The target is a TIGR02450 family Trp-rich protein from Gammaproteobacteria.

Target sequence: MSQIEPSAAGCPPNRFNPRKLRLSKWTARQPRNREKHFLVVELLEDEAGNLLAVELQAVYSGRSQCLDWRELRDGARWRMGWH

Starting nanobody: QVQLVESGGGLVQPGGSLRLSCVASGFNESGIPFSEYGWFRQAPGKEREGLSRISTGEDGTSSYSDSVKGRFTISRDNAKNTVYLQMNSLKPEDTAVYYCARIVIDRRGRKAYTYWGQGTQVTVSS

The predicted pose of the binder on its target:
């Protein structure tokens, strides 16, 4: 099992209302390809209206990726806001 | 011709374990920017209950319903297009038909589609 070991880094989880993620601003704590700052440009839902993923767009490149919205809870990878 | 095929069900004693598999075939994987697998079950006379989910994206996450948390584990093997449900500490209340489902978002990211397997019977009885 690849169960998550407890984080020892002391980065608390991000807390947010998933229904309010559209247009939220995010910073990658370990930027790649000069892509540090991101904007949630779309919420991607299932047929019943449950949130599945977000479209996360890098400000620098305009490049988008689809990300499981729950990944934004990981404070070791993501920080709310542009910093 | 997309399909999901569950396997690994059967009869097991209380306290026992089973591992279910769900193999996905016929999907155009390169055209799917995001998808999620879920395990569900339905006992006779009851509504279908969601048990666990896992996304198949680069940083996929999993979650569990309270009724199975700590006893069931979802995992995936993307190379084999397979998702698993390891079921430990089984109870008679876990008796049900177990279904795999896959929710895919199309290439344009505008609509999600849900696909269901045919189910596999799990019976927990002494």
């Amino acid at each position: 099992m690849s169960q998550i070991e407890p984080s020892a880094a002391g980065c608390p989880p991000n807390r947010f209302n998933p229904r309010k993620l559209r247009l939220s601003k995010w910073t990658a704590r370990q930027p790649r390809n000069r892509e540090k700052h991101f904007l949630v440009v779309e919420l991607l839902e299932d047929e019943a209206g449950n949130l599945l993923a977000v479209e996360l767009q890098a400000v620098y490149s305009g490049r988008s990726q689809c990300l499981d919205w729950r990944e934004l809870r990981d404070g070791a990878r993501w920080r709310m806001g542009w910093h | 011709q997309v399909q999901l095929v569950e396997s690994g069900g059967g009869l097991v004693q209380p306290g026992g374990s089973l591992r279910l598999s769900c193999v996905a075939s016929g999907f155009n994987e390169s055209g799917i920017p995001f998808s999620e697998y879920g395990w569900f079950r339905q006992a006779p006379g009851k509504e279908r209950e969601g048990l666990s989910r896992i996304s198949t994206g680069e940083d996929g996450t999993s979650s569990y319903s309270d009724s199975v948390k700590g006893r069931f584990t979802i995992s995936r093997d993307n190379a084999k297009n397979t998702v698993y449900l390891q079921m430990n500490s089984l109870k008679p209340e876990d008796t049900a038909v177990y279904y795999c489902a896959r929710i895919v978002i199309d290439r344009r990211g505008r609509k999600a589609y849900t696909y269901w397997g045919q189910g596999t019977q799990v019976t927990v009885s002494s």

Every structure and binding outcome here comes from computation rather than experiment.

## Round 1: Thr61Val

Q: The binder's Thr61, in CDR2, hydrogen-bonds to target Asp68 and rests against Glu71. What does Thr61Val do?

A: Predicted affinity decreases, so the starting nanobody remains the working design. Valine lacks threonine's hydroxyl, but no reliable bound structure emerges to show whether that is the cause.

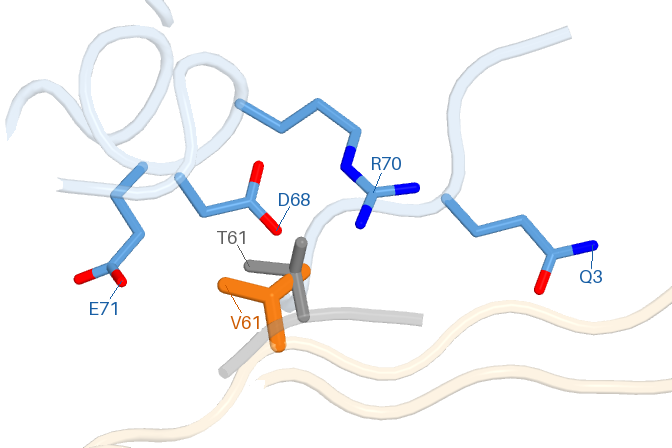
Thr61Val near target Asp68, Arg70 and Glu71, with the old side chain gray, the new one orange and target residues blue. Throughout, dashed lines are the polar contacts of just the one model drawn; some don't hold up in repeat predictions, and the text doesn't count them.

## Round 2: Pro33Ile and Thr61Val

Q: Pro33 in CDR1 touches target Cys66, while binder Thr61 meets target Asp68 and Glu71. What if Pro33Ile accompanies Thr61Val?

A: Computed binding goes up sharply, and both mutations enter the working design. Ile33 still touches Cys66, Val61 lies against target Asp68, Arg70 and Glu71, and binder Ile103 loses contact with target Asp46. Since Thr61Val alone is unfavorable, Ile33 makes the difference, perhaps by freeing the loop from proline's backbone constraint.

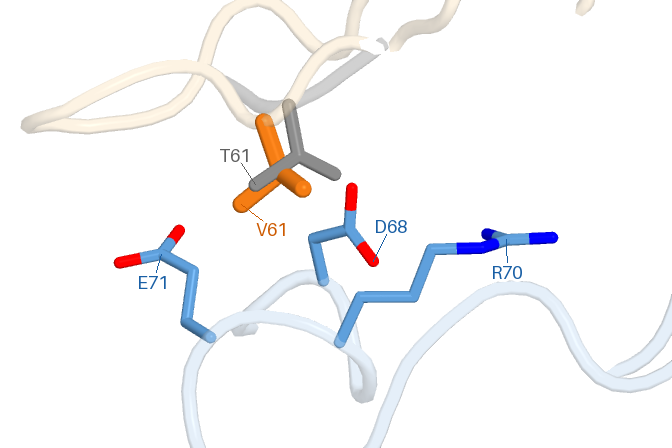
Thr61Val beside target Asp68, Arg70 and Glu71.

## Round 3: Asp59Val

Q: Asp59 in CDR2 forms a salt bridge with target Arg77. How does Asp59Val fare?

A: The predicted effect is positive, and the mutation is kept. Val59 contacts target Glu71 and Arg77. Removing a negative charge near Glu71 may be worth more than the lost bridge.

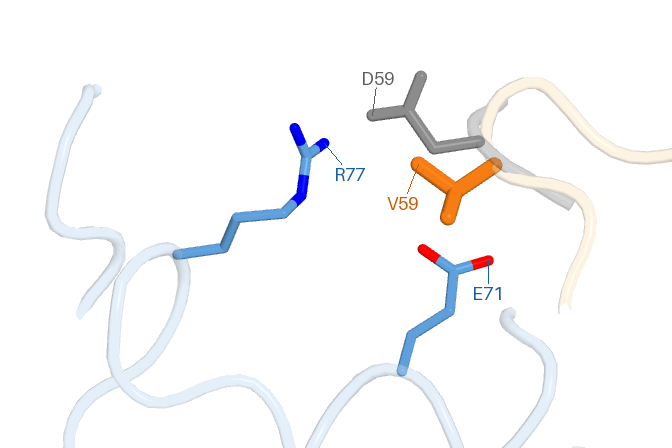
Asp59Val with target Glu71 and Arg77.

## Round 4: Arg110Asp

Q: Arg110 in CDR3 makes a salt bridge with target Glu55. What happens when Arg110Asp reverses its charge?

A: Computed binding is about the same, and Arg110 stays. Asp110 has no lasting target contact, and binder Ala112 loses touch with target Asp46. The contacts do not explain why these losses cost so little.

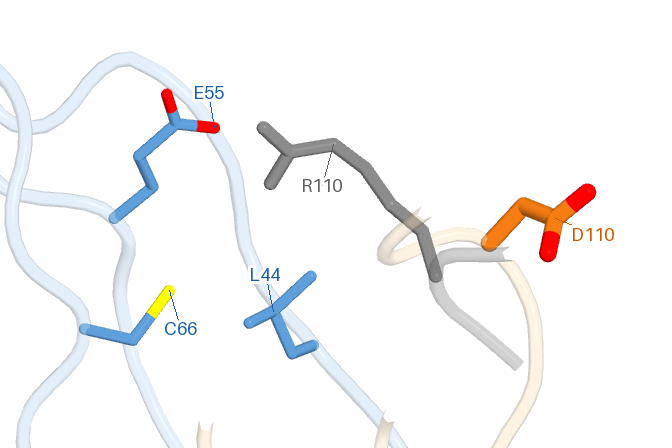
Arg110Asp with target Leu44, Glu55 and Cys66.

## Round 5: Arg53Glu and Arg110Phe

Q: Arg53 in CDR2 forms a salt bridge with target Asp68 and leans on the like-charged Arg70, while binder Arg110 pairs with target Glu55. What do Arg53Glu and Arg110Phe do together?

A: They are predicted to destabilize the complex greatly, and neither is kept. The nanobody cannot be placed with confidence, and this pair alone cannot tell us which mutation is responsible.

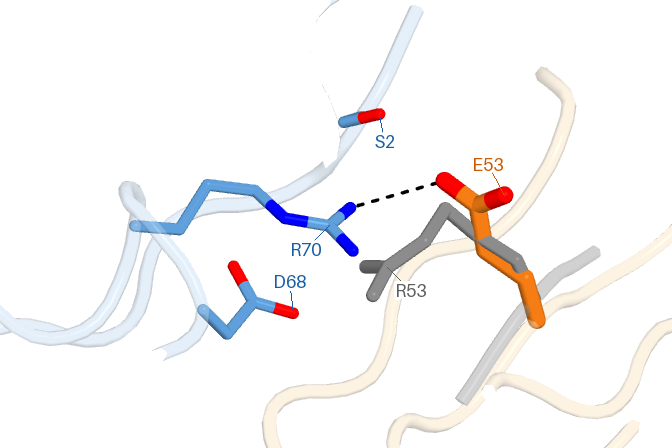
Arg53Glu near target Asp68 and Arg70.

## Round 6: Arg53Glu

Q: Binder Arg53 sits by both the negative Asp68 and the positive Arg70 of the target. How does Arg53Glu do alone?

A: It scores far below the working design and is dropped. The bound arrangement is again uncertain. Glutamate probably turns the attraction to Asp68 into repulsion.

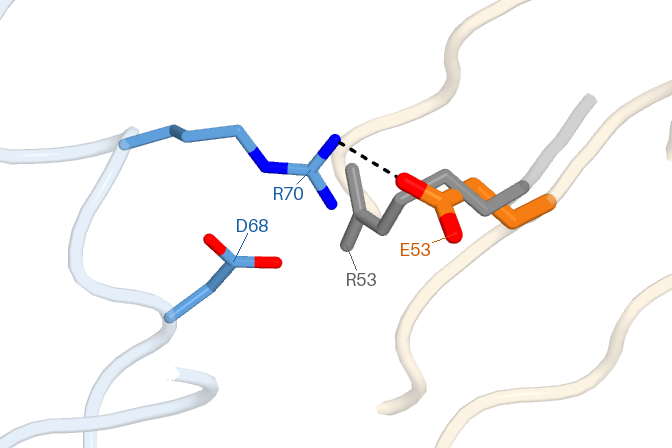
Arg53Glu with target Asp68 and Arg70.

## Round 7: Phe34Trp and Val59Tyr

Q: Phe34 in CDR1 lies against target Leu52, Ala53 and Asp68, and binder Val59 against target Glu71 and Arg77. What comes of enlarging both with Phe34Trp and Val59Tyr?

A: Computed binding goes down, so both are set aside. Trp34 keeps the old contacts and adds target Cys66. Tyr59 hydrogen-bonds to target Arg32 and retains Arg77, but leaves Glu71. The extra bulk may fit less comfortably at either site.

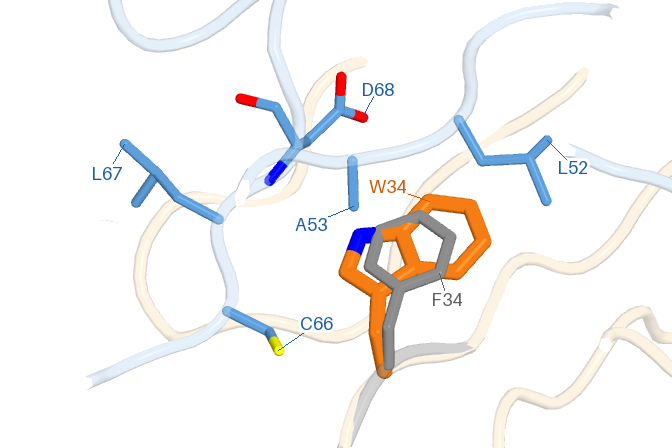
Phe34Trp among target Leu52, Ala53, Cys66, Leu67 and Asp68.

## Round 8: Arg110Gln and Ala112Leu

Q: In CDR3, Arg110 pairs with target Glu55, and Ala112 touches target Asp46. What follows from Arg110Gln plus Ala112Leu?

A: The predicted effect is negative, and the working design stands. Gln110 only grazes target Leu44, Leu112 remains on Asp46, and binder Ile103 parts from target Leu52. Disturbed loop packing could be the cause, through either mutation.

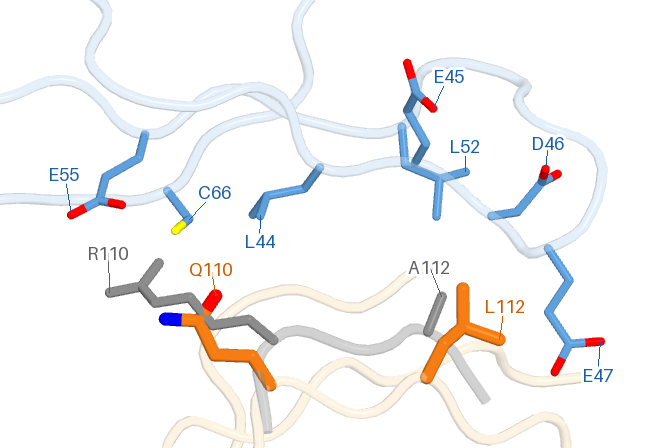
Arg110Gln and Ala112Leu with target residues including Leu44, Asp46, Leu52 and Glu55.

## Round 9: Val59Lys

Q: Binder Val59 contacts target Glu71 and Arg77. What does a positive charge do here, through Val59Lys?

A: Predicted affinity is essentially unchanged, so valine stays. Lys59 rests on Arg77 without pairing with Glu71. This fits the idea that shedding aspartate matters more than having valine specifically.

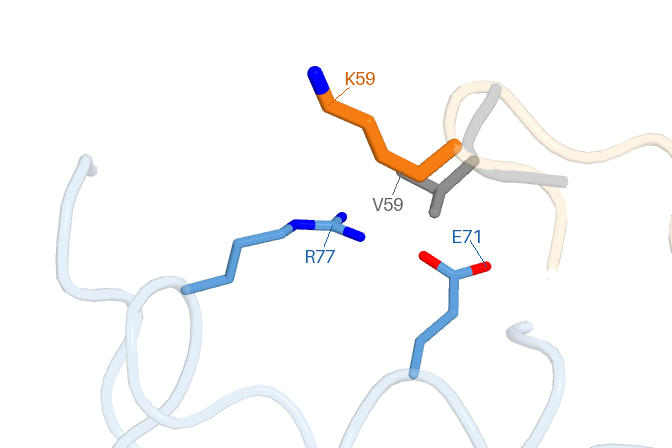
Val59Lys beside target Glu71 and Arg77.

## Round 10: Ser55Arg and Ala112Phe

Q: Ser55 in CDR2 sits against target Asp68 and hydrogen-bonds to it, while binder Ala112 touches target Asp46. How do Ser55Arg and Ala112Phe fare?

A: Predicted affinity decreases steeply, and both are discarded. No dependable bound structure results. One or both large side chains may crowd a space suited to a small one.

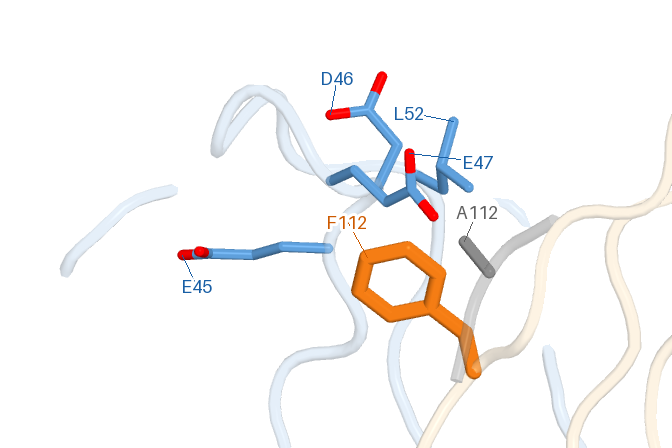
Ala112Phe near target Glu45, Asp46, Glu47 and Leu52.

## Round 11: Gly109Thr

Q: Gly109 in CDR3 makes no consistent contact with the target. What does Gly109Thr change?

A: It is predicted to stabilize the complex and joins the working design. Thr109 has no consistent partner either, so contacts do not explain the gain. Replacing flexible glycine might help hold the loop in its binding shape.

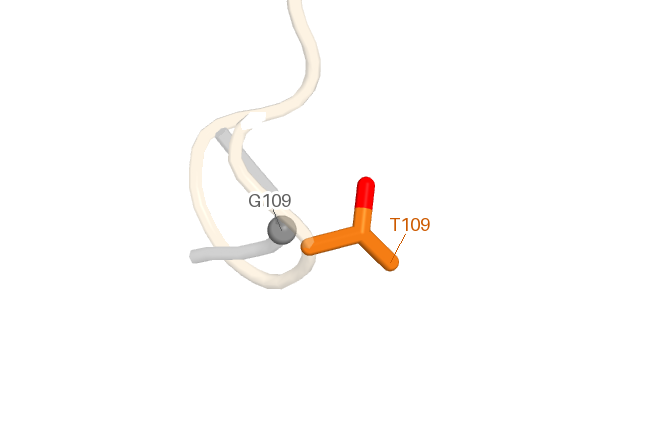
Gly109Thr, with no target residue close enough to draw.

## Round 12: Phe34Val

Q: Binder Phe34 now touches target Leu52, Ala53, Leu67 and Asp68. What is the effect of Phe34Val?

A: Computed binding goes down a long way, so Phe34 stays. The variant has no clear placement on the target. Valine is hydrophobic too, but probably too short to cover the ring's footprint.

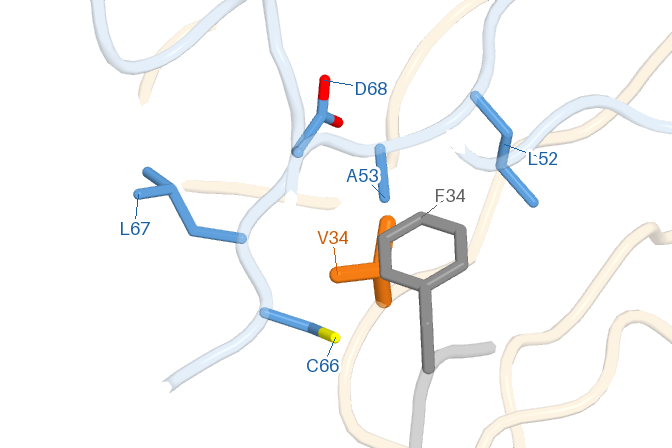
Phe34Val with target Leu52, Ala53, Cys66, Leu67 and Asp68.

## Round 13: Phe34Leu

Q: What about Phe34Leu, at the same binder contact with target Leu52, Ala53, Leu67 and Asp68?

A: The predicted effect is strongly negative, and the mutation is dropped. Leu34 reaches only Leu67 and Asp68. Binder Arg53 and Ser55 lose their bonds to Asp68, and Arg53 leaves target Arg70, which bonds instead with binder Glu36 and Ser63. Binder Val59 regains target Arg77. The phenyl ring appears to position the surrounding interface as well as fill space.

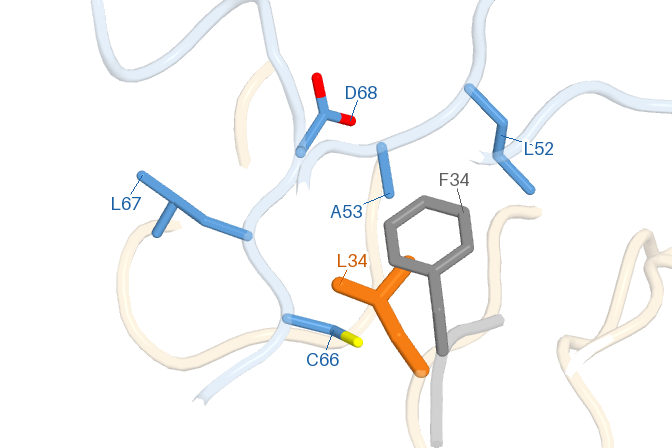
Phe34Leu among target Leu52, Ala53, Cys66, Leu67 and Asp68.

## Round 14: Arg53Asn

Q: Binder Arg53 bridges to target Asp68 but lies against the positive Arg70. How does the neutral Arg53Asn compare?

A: It scores far below the working design and is not kept. Asn53 hydrogen-bonds to Arg70, which also engages binder Glu36 and Ser63, and binder Thr114 hydrogen-bonds to target Glu47. These gains apparently cannot replace the bridge to Asp68.

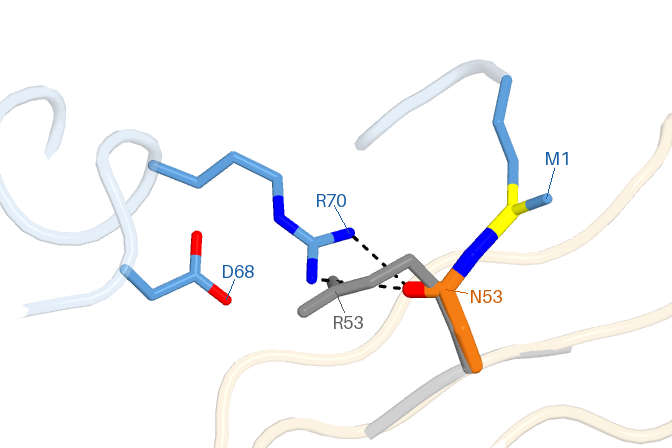
Arg53Asn near target Asp68 and Arg70.

## Round 15: Arg53Gln

Q: Arg53Gln puts a longer neutral side chain where the binder's arginine meets target Asp68 and Arg70. What happens?

A: Predicted affinity decreases greatly, and Arg53 remains. Gln53 rests on Arg70, which again bonds with binder Glu36 and Ser63. Every replacement tried removes the positive charge facing Asp68, the likeliest common cause.

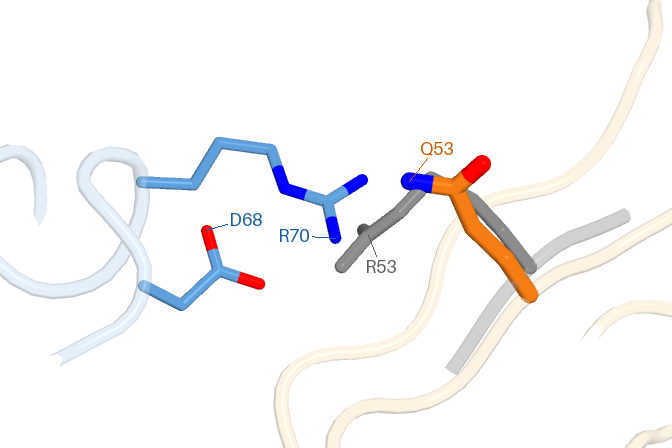
Arg53Gln beside target Asp68 and Arg70.

## Round 16: Ser62Thr and Tyr113Lys

Q: Neither Ser62 in CDR2 nor Tyr113 in CDR3 has a regular target partner. What do Ser62Thr and Tyr113Lys do?

A: The predicted effect is roughly neutral, and neither is adopted. Thr62 stays unengaged, Lys113 just brushes target Glu47, and binder Thr114 gains a hydrogen bond to that glutamate. These contacts may be too peripheral to matter.

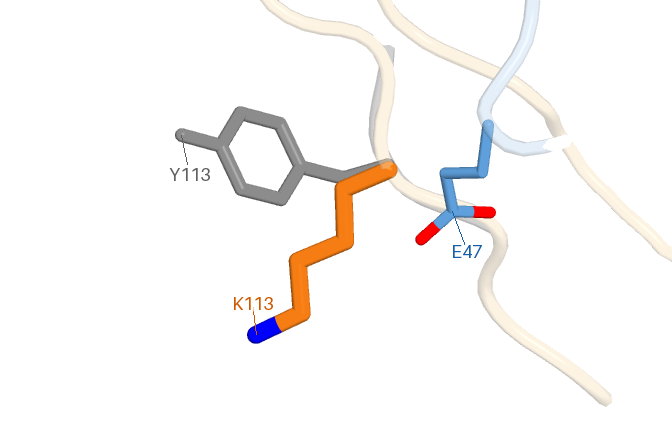
Tyr113Lys with target Glu47.

## Round 17: Ser62Gln

Q: Binder Ser62 has no persistent target contact. What does lengthening it with Ser62Gln do?

A: The variant scores about level with the working design, which keeps serine. Gln62 also finds no lasting partner, suggesting that this position contributes little.

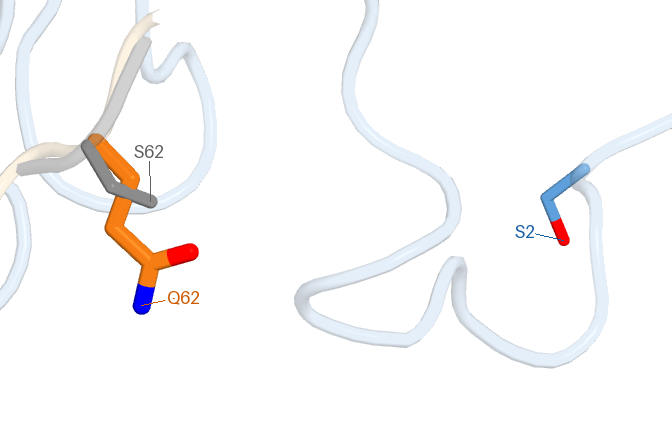
Ser62Gln with target Ser2.

## Round 18: Arg110Met

Q: Binder Arg110 forms its salt bridge with target Glu55. How does the long, uncharged side chain of Arg110Met fare?

A: Computed binding goes down, and arginine is retained. Met110 contacts target Leu44 in place of Glu55. The lost bridge cannot be the whole explanation, because Arg110Asp loses it too with little predicted change.

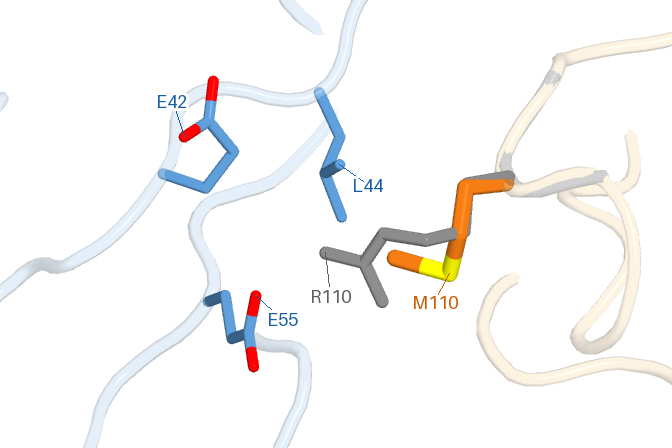
Arg110Met near target Glu42, Leu44 and Glu55.

## The resulting design

The best design of the series carries Pro33Ile, Asp59Val, Thr61Val and Gly109Thr, and its predicted binding is far above that of the start.

Final sequence: QVQLVESGGGLVQPGGSLRLSCVASGFNESGIIFSEYGWFRQAPGKEREGLSRISTGEVGVSSYSDSVKGRFTISRDNAKNTVYLQMNSLKPEDTAVYYCARIVIDRRTRKAYTYWGQGTQVTVSS

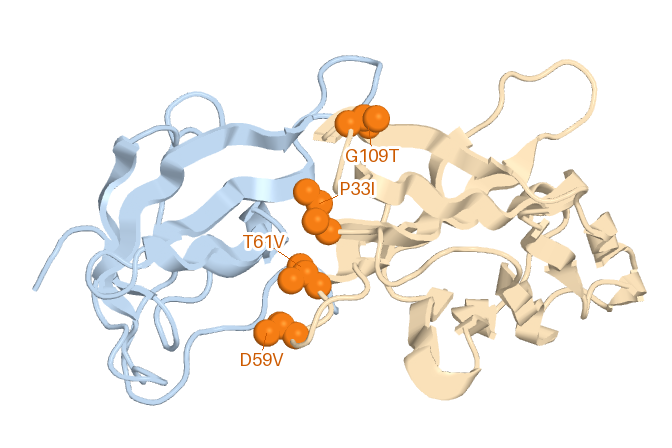
The whole final complex, with the target pale blue, the binder pale orange and side chains that differ from the start as orange spheres.

## What this target wants

The predictions favor a binder organized around target Asp68, with Arg53 supplying a salt bridge and the small Ser55 a hydrogen bond. Beside them, binder Phe34 spans target Leu52, Ala53, Leu67 and Asp68.

Around that center, they favor isoleucine at binder position 33 together with valine at 61, valine or lysine over aspartate at 59, and threonine over glycine at 109. In the modelled complex, binder Ile103 and Ile105 cover the target's hydrophobic Leu44 and Leu52 patch, and binder Glu58 pairs with target Arg32, though none of these is varied. At binder position 110, arginine and aspartate both fare better than methionine.

The predictions argue most strongly against smaller aliphatic residues at binder position 34 and neutral or acidic ones at 53. Added bulk at 34, 55, 59 or 112 also calls for caution, although that evidence comes only from paired mutations.